Designing a nanobody against a Limosilactobacillus flavin reductase

How can a binder grip a surface where greasy side chains lie among charged ones, beside an exposed strand? Covering hydrocarbon is favorable, but charges and backbone groups need new partners when they lose their water. This site on a Limosilactobacillus flavin reductase poses that problem to a nanobody.

Target sequence: MKEGLTVRMLIINGSPLKDGAVRAITNRFSAGAQEAGHEVIQFNAGSDPLPMLHVDHEQNFQLTNQRLSELKEQMIKADTIVFTTPLYFFGMSAQMKTVIDYMQFWTKELRKEKTAVLIAVAETDNFDNIKSEFKEIFDDLGWRFGGQVLAGKVTGPDHLRFYPEVAYELGKSL

Starting nanobody: QVQLQESGGGLVQAGGSLRLSCAASGNITVRLVLGWYRQAPGKEREFVAAIARSGRTDYADSVKGRFTISRDNAKNTVYLQMNSLKPEDTAVYYCASITSDYWGQGTQVTVSS

Structure prediction before any mutation:
Amino acid sequence: MKEGLTVRMLIINGSPLKDGAVRAITNRFSAGAQEAGHEVIQFNAGSDPLPMLHVDHEQNFQLTNQRLSELKEQMIKADTIVFTTPLYFFGMSAQMKTVIDYMQFWTKELRKEKTAVLIAVAETDNFDNIKSEFKEIFDDLGWRFGGQVLAGKVTGPDHLRFYPEVAYELGKSL
Amino acid sequence: QVQLQESGGGLVQAGGSLRLSCAASGNITVRLVLGWYRQAPGKEREFVAAIARSGRTDYADSVKGRFTISRDNAKNTVYLQMNSLKPEDTAVYYCASITSDYWGQGTQVTVSS
């Protein structure tokens, strides 16, 4: 019974492309999750990027920003957090890494019971580094691994293979 | 407890056939999308075929028309029928839960010329 309960899901999209393969696959995940009755909120970190982590002239980290406050609140409230990103040189996008950088300042609030999902899209089938990096992040935060979509040999939104179905089925099963 | 157990590997002459089986246990997410990967000596592990619980399939270009993936949901078993085998199909074949990143121990397939 607990596995079928409605949860709050936050999807953090790190793709710089508004209409690319990452967004297409992510939208199918969202459709599956919504069909299962889950509340789904998306945060666009990719095509509407946050400022990179930086300091002011007095060497204070700039952590006060309306969108950052919203992201922090959404992450704290979510039962499930979905990280979706293209691979550039075998790693997450800079836009997703910006989110990860800010999360380091929120670890006290984020070390709570949550489920985490990874959606990654690449032109190759090599996902070893991205899987390892996110596993370390999830383990450090105490988050349960809820599944993944590792969409390899995807060259654009016109060649998605069966990964939209994989994403839909995963979203619906959570 | 997740377990993926491959069977059916062996030695076969070029042009021959083998049928691999993978018995899967675990929750619905583990069994949602199952597939086969292979790794030849000195090469990167590569995707071979996958099948969703719905029956939808995907194949690597190198095996299309020669390999067929199927599943029996009642037995939680996935099959890979490999026909027209070539020496370049020689590899350790791994069953995997694609959505959960669980892997079997692998079964050796050797295709002699």

Numbering is sequential along each chain, not by an antibody scheme. All structures and binding effects here are model predictions, not experimental findings. Each mutant is built on the current lead, initially the starting nanobody, and compared with it.

Q: In the binder's CDR2, Ser54 hydrogen-bonds to target Glu165, and Arg56 forms a salt bridge with it. What follows from Ser54 to Asn together with Arg56 to Asn?

A: The mutant is predicted to weaken binding greatly. Both asparagines only graze Glu165. Losing the two polar links probably matters, though their shares cannot be separated.

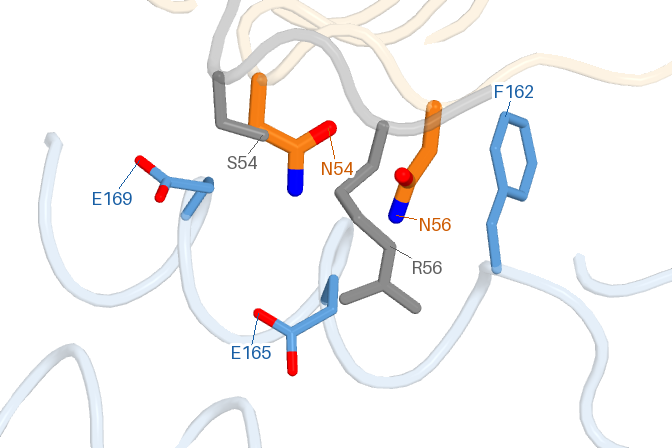
Ser54 to Asn and Arg56 to Asn near target Phe162, Glu165 and Glu169, with old side chains gray, new ones orange and target residues blue. In every panel, a dashed line is a polar contact in that particular model; some don't hold up in repeat predictions, and the text doesn't count them.

Q: What about Ser54 to Glu alone, replacing that hydroxyl partner of target Glu165?

A: It comes out far behind in the prediction, with no reliable placement on the target. A carboxylate would likely be repelled by target Glu165 and Glu169.

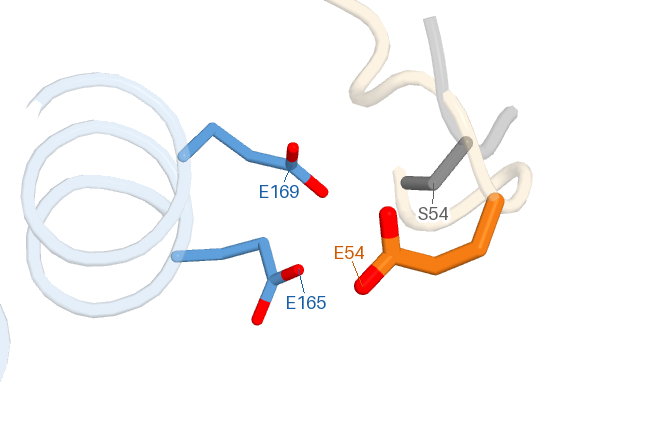
Ser54 to Glu beside target Glu165 and Glu169.

Q: Ser100, in CDR3, brushes target Phe145 and Gln148. How does Ser100 to Gly fare?

A: The predicted loss is large, and the binding arrangement becomes uncertain. Such faint contacts explain little, but glycine may make the loop too flexible.

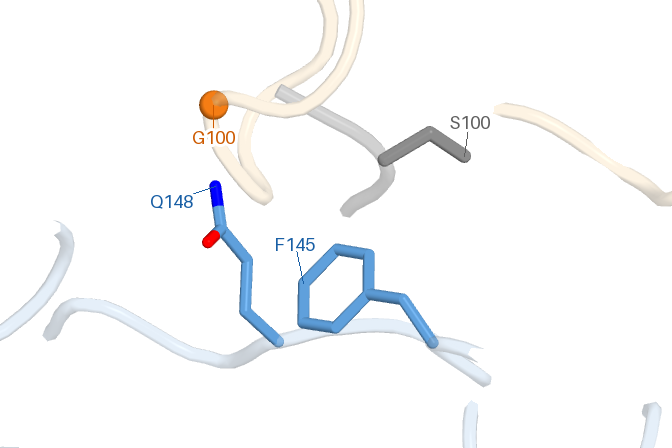
Ser100 to Gly, laid onto the earlier design's pose, near target Phe145 and Gln148.

Q: Ile98, also in CDR3, makes a backbone hydrogen bond to target Gln148. What does Ile98 to Gln do?

A: This mutant is superior by the score and becomes the current lead. Gln98 rests against target Val166, while binder Val33 and Ala52 gain contact with the target's helix glutamates. Binder Asp58 loses its salt bridge to target Arg161. The benefit may come from a resettling of the whole interface.

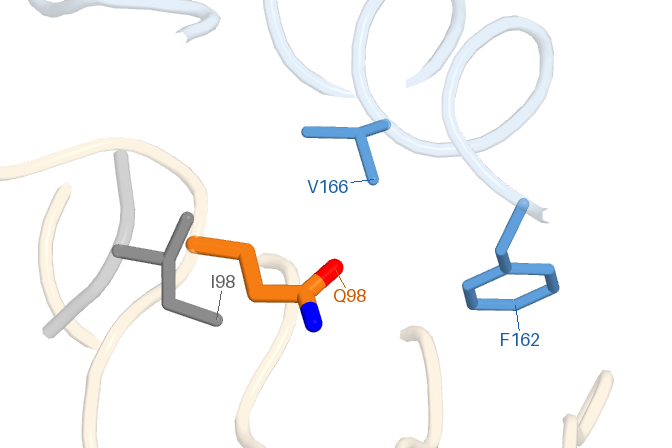
Ile98 to Gln near target Phe162 and Val166.

Q: Thr29, in CDR1, lightly touches target Gly146, Gly147 and Leu170. What happens with Thr29 to Ser?

A: It is expected to be a much weaker binder. Ser29 still skims Gly146 and Leu170, so the contacts hardly account for this. Threonine's branched side chain may help shape the loop.

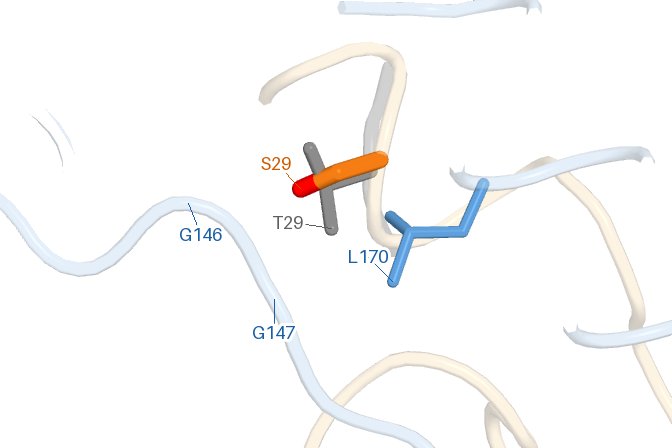
Thr29 to Ser near target Gly146, Gly147 and Leu170.

Q: In the current lead, Ser100 has a backbone hydrogen bond to target Gln148. What is the effect of Ser100 to Asn?

A: The mutant is far inferior by the score. That bond disappears, as does the packing of binder Gln98 on target Val166. The larger side chain may shift CDR3 out of position.

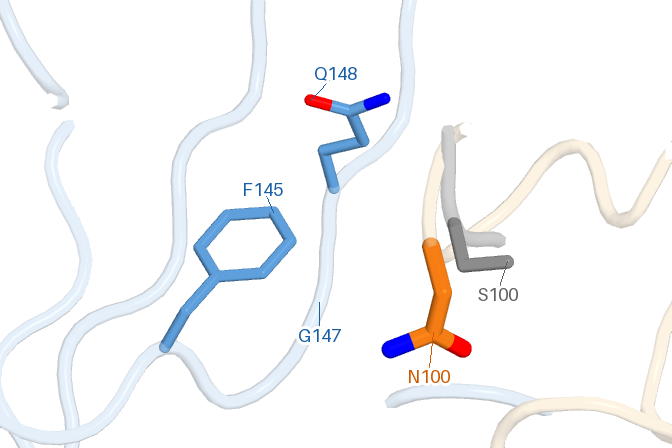
Ser100 to Asn near target Phe145, Gly147 and Gln148.

Q: How does Thr29 to Pro alter that light contact with target Gly146, Gly147 and Leu170?

A: It brings a large predicted loss and no dependable complex. Proline restricts the backbone and removes its amide hydrogen, which again suggests that loop shape matters here.

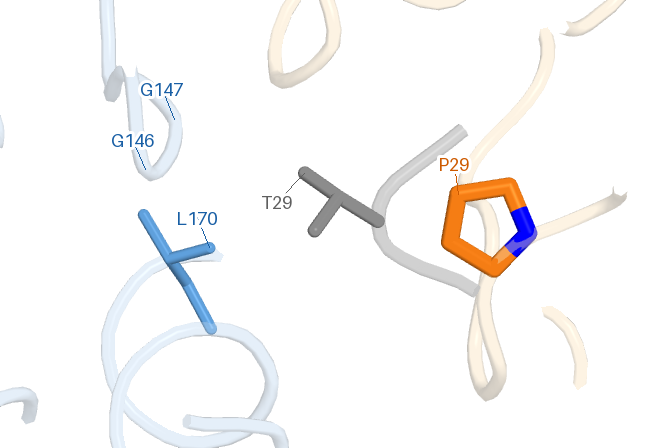
Thr29 to Pro near target Gly146, Gly147 and Leu170.

Q: Thr99 pairs backbone to backbone with target Gln148 and lies against target Leu170. What comes of Thr99 to Val?

A: The prediction puts it far behind. Val99 keeps both contacts, but binder Ser100 loses its bond to Gln148, and binder Leu32 leaves target Glu169. Why so similar a shape disturbs these other contacts is unclear.

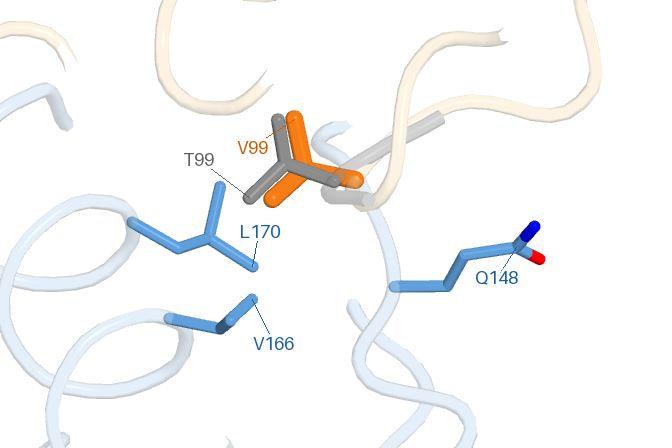
Thr99 to Val near target Gln148, Val166 and Leu170.

Q: Val33 sits against target Phe162, Val166 and Glu169, while Ser54 hydrogen-bonds to target Glu165. What do Val33 to Ser and Ser54 to Thr do together?

A: The pair is predicted to weaken binding. Thr54 keeps the hydrogen bond and adds packing, while Ser33 retains only Val166. Reduced hydrophobic cover on Phe162 is a plausible cause, though neither mutation is tested alone.

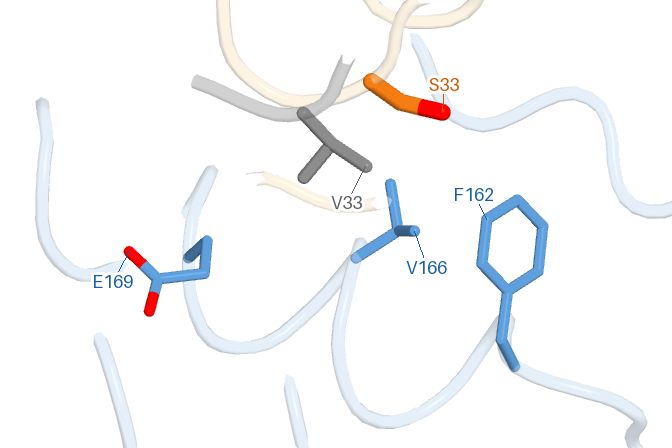
Val33 to Ser near target Phe162, Val166 and Glu169.

Q: Leu32, in CDR1, lies across target Glu169, Leu170 and Ser173. How does Leu32 to Ala turn out?

A: It is far inferior by the score, and no convincing binding position emerges. A methyl group is probably too short to cover this stretch of helix.

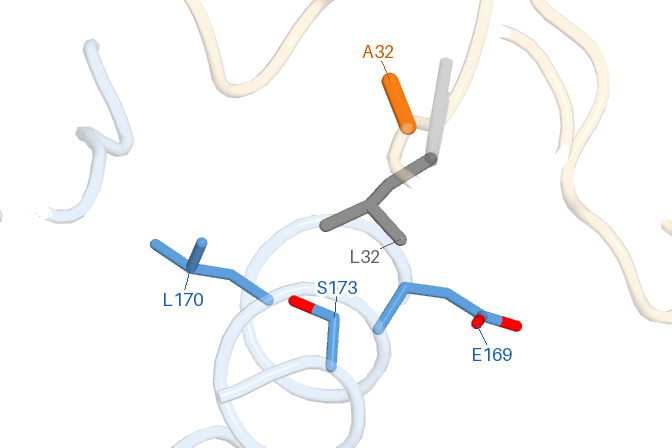
Leu32 to Ala near target Glu169, Leu170 and Ser173.

Q: Ala52 contacts target Glu165 and Glu169, and Thr99 meets target Gln148 and Leu170. What results from Ala52 to Leu with Thr99 to Ile?

A: The mutant is expected to be a stronger binder, and both mutations enter the current lead. Leu52 covers target Phe162, Glu165 and Val166, while Ile99 preserves threonine's contacts. The salt bridge from binder Asp58 to target Arg161 returns, as does the backbone bond from binder Gln98 to Gln148. Extra hydrophobic burial may help, but neither mutation can be credited separately.

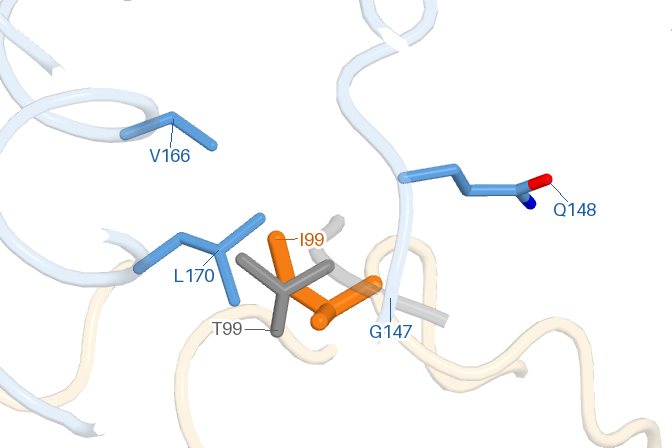
Thr99 to Ile near target Gly147, Gln148, Val166 and Leu170.

Q: Leu32 now packs only against target Glu169. What does Leu32 to Ile do?

A: The prediction is essentially unchanged, and the current lead keeps leucine. Ile32 touches both Glu169 and Leu170 of the target. Similar hydrophobic bulk seems to serve equally well.

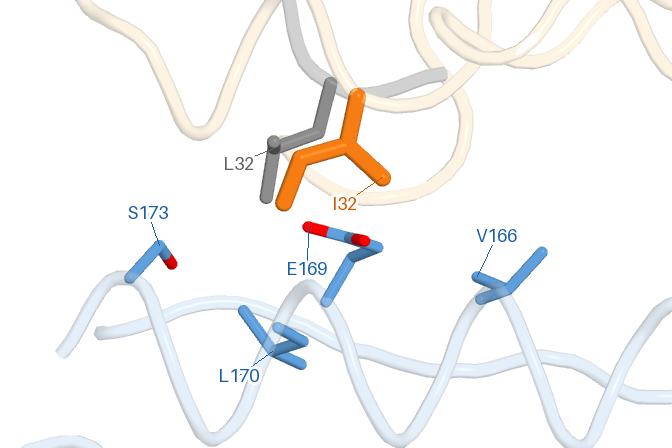
Leu32 to Ile near target Val166, Glu169, Leu170 and Ser173.

Q: Ser100 now just grazes target Phe145. What about Ser100 to Leu?

A: It is predicted to weaken binding sharply. Leu100 also only grazes Phe145, and binder Thr29 loses a hydrogen bond to target Ser173. With glycine and asparagine also disfavored, serine may suit the loop's conformation in a way the contacts do not reveal.

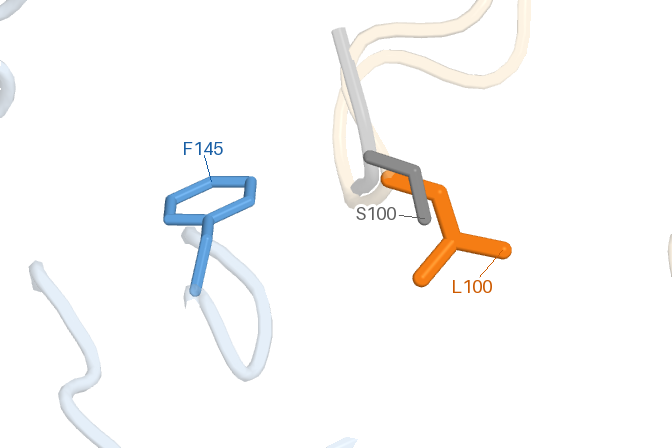
Ser100 to Leu beside target Phe145.

Q: With Leu32 resting on target Glu169 in this lead, how does Leu32 to Ala fare here?

A: Again the predicted loss is large. Ala32 makes no lasting contact, and binder Leu52 and Arg56 lose packing on target Val166 and Glu165, respectively. Bulk at position 32 probably helps seat the other loops.

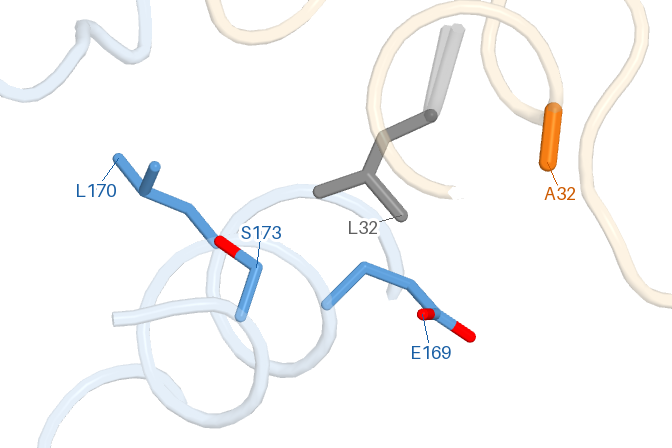
Leu32 to Ala in the updated lead, near target Glu169, Leu170 and Ser173.

Q: Ala50, in CDR2, presses against target Phe162. What follows from Ala50 to Gly?

A: It comes out ahead in the prediction and becomes the current lead. Gly50 scarcely meets Phe162, but the binder's framework joins in, with Glu44 hydrogen-bonding to target Asn126 and Phe47 making a backbone bond to target Asp125. Removing the methyl may let the nanobody settle differently, outweighing lost contacts such as the bond from binder Ser54 to target Glu165.

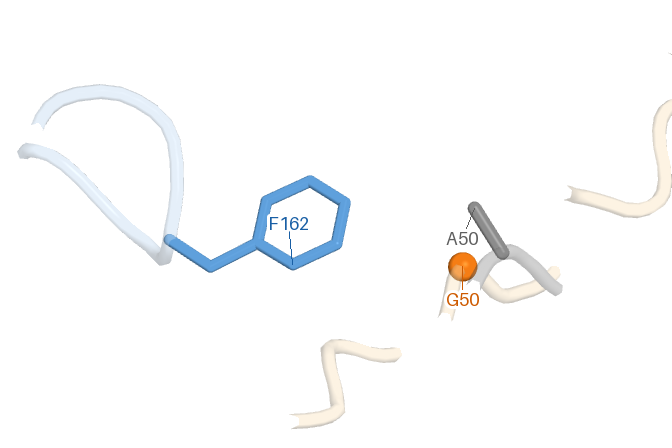
Ala50 to Gly beside target Phe162.

Q: Ile99 pairs with and packs against target Gln148, and Asp101 forms a salt bridge with target Lys131. What happens with Ile99 to Val plus Asp101 to Tyr?

A: A much weaker binder is expected. Val99 keeps only the backbone pairing, and Tyr101 trades the salt bridge for packing on target Lys135 and Phe145. The lost charge pair may matter, but valine also fared poorly at 99 before, so either could be responsible.

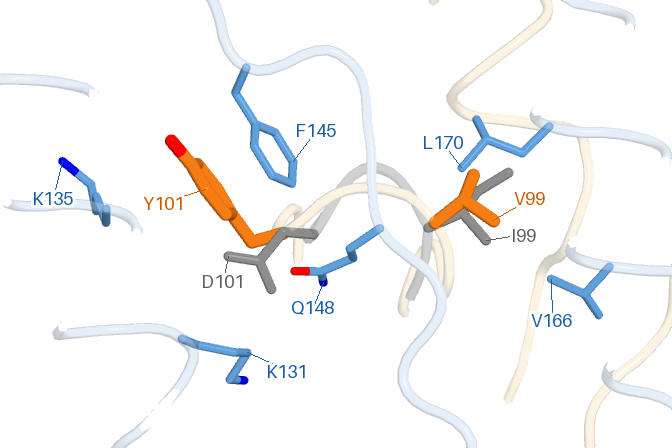
Ile99 to Val and Asp101 to Tyr near target Lys131, Lys135, Phe145 and Gln148.

Q: Gln98 now hydrogen-bonds to target Gln148 and to the backbone of target Leu150, while Ser100 brushes target Phe145. What do Gln98 to Trp and Ser100 to Leu do together?

A: The mutant falls far behind in the prediction, without a trustworthy docked structure. Tryptophan may crowd the strand, but Leu100 was already strongly disfavored alone, so tryptophan's part is unknown.

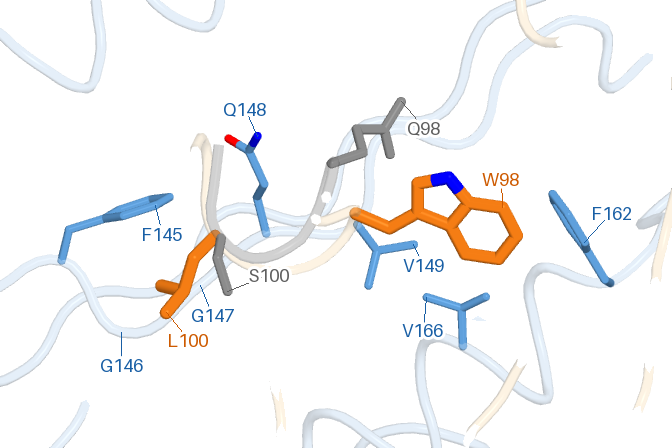
Gln98 to Trp and Ser100 to Leu near target Phe145, Gln148, Val149 and Phe162.

Q: Asp58 lies against target Arg161 and Phe162 and forms a salt bridge with the arginine. What is the result of Asp58 to Tyr?

A: It is far inferior by the score. Tyr58 touches only Phe162, and binder Phe47 loses contact with target Asp125 and Arg161. The neutral ring cannot replace the charge pair, and its bulk may displace the framework.

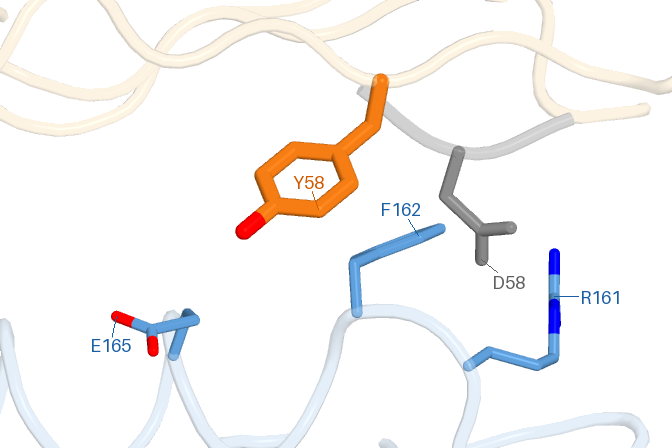
Asp58 to Tyr near target Arg161, Phe162 and Glu165.

The best design overall carries Ala50 to Gly, Ala52 to Leu, Ile98 to Gln and Thr99 to Ile. It comes out far ahead of the start in the prediction, with a confidently modelled interface.

Final nanobody: QVQLQESGGGLVQAGGSLRLSCAASGNITVRLVLGWYRQAPGKEREFVAGILRSGRTDYADSVKGRFTISRDNAKNTVYLQMNSLKPEDTAVYYCASQISDYWGQGTQVTVSS

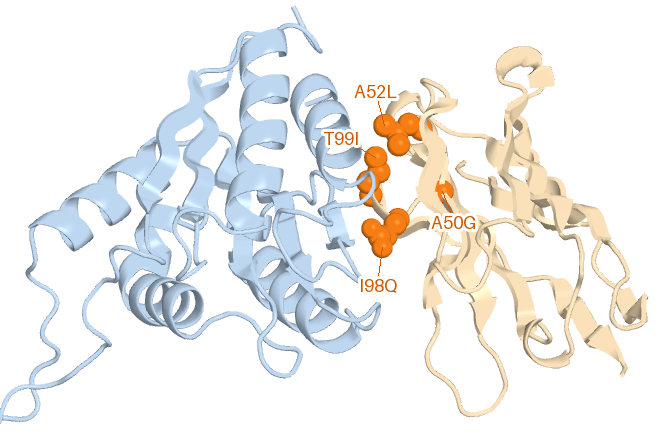
The whole final complex, with the target pale blue, the binder pale orange and side chains that differ from the start as orange spheres.

What does this target want? The predictions favor hydrophobic cover over its Phe162 and Val166, supplied by binder Val33, Phe47 and Leu52, with glycine at 50 apparently making room for framework contacts to target Asp125 and Asn126. Along the target's strand, they favor backbone pairing between binder Ile99 and Gln148, with binder Gln98 bonding to the backbone of Leu150. Around these, they favor opposite charges: binder Arg56 for target Glu165, Asp58 for Arg161 and Asp101 for Lys131, though only Asp58 is tested alone.

The predictions also favor keeping leucine or isoleucine at binder position 32, threonine at 29 and serine at 100, although none is a main contact in the final complex. They argue against an acid at 54, valine at 99, alanine at 32, and trading a salt bridge for an aromatic ring.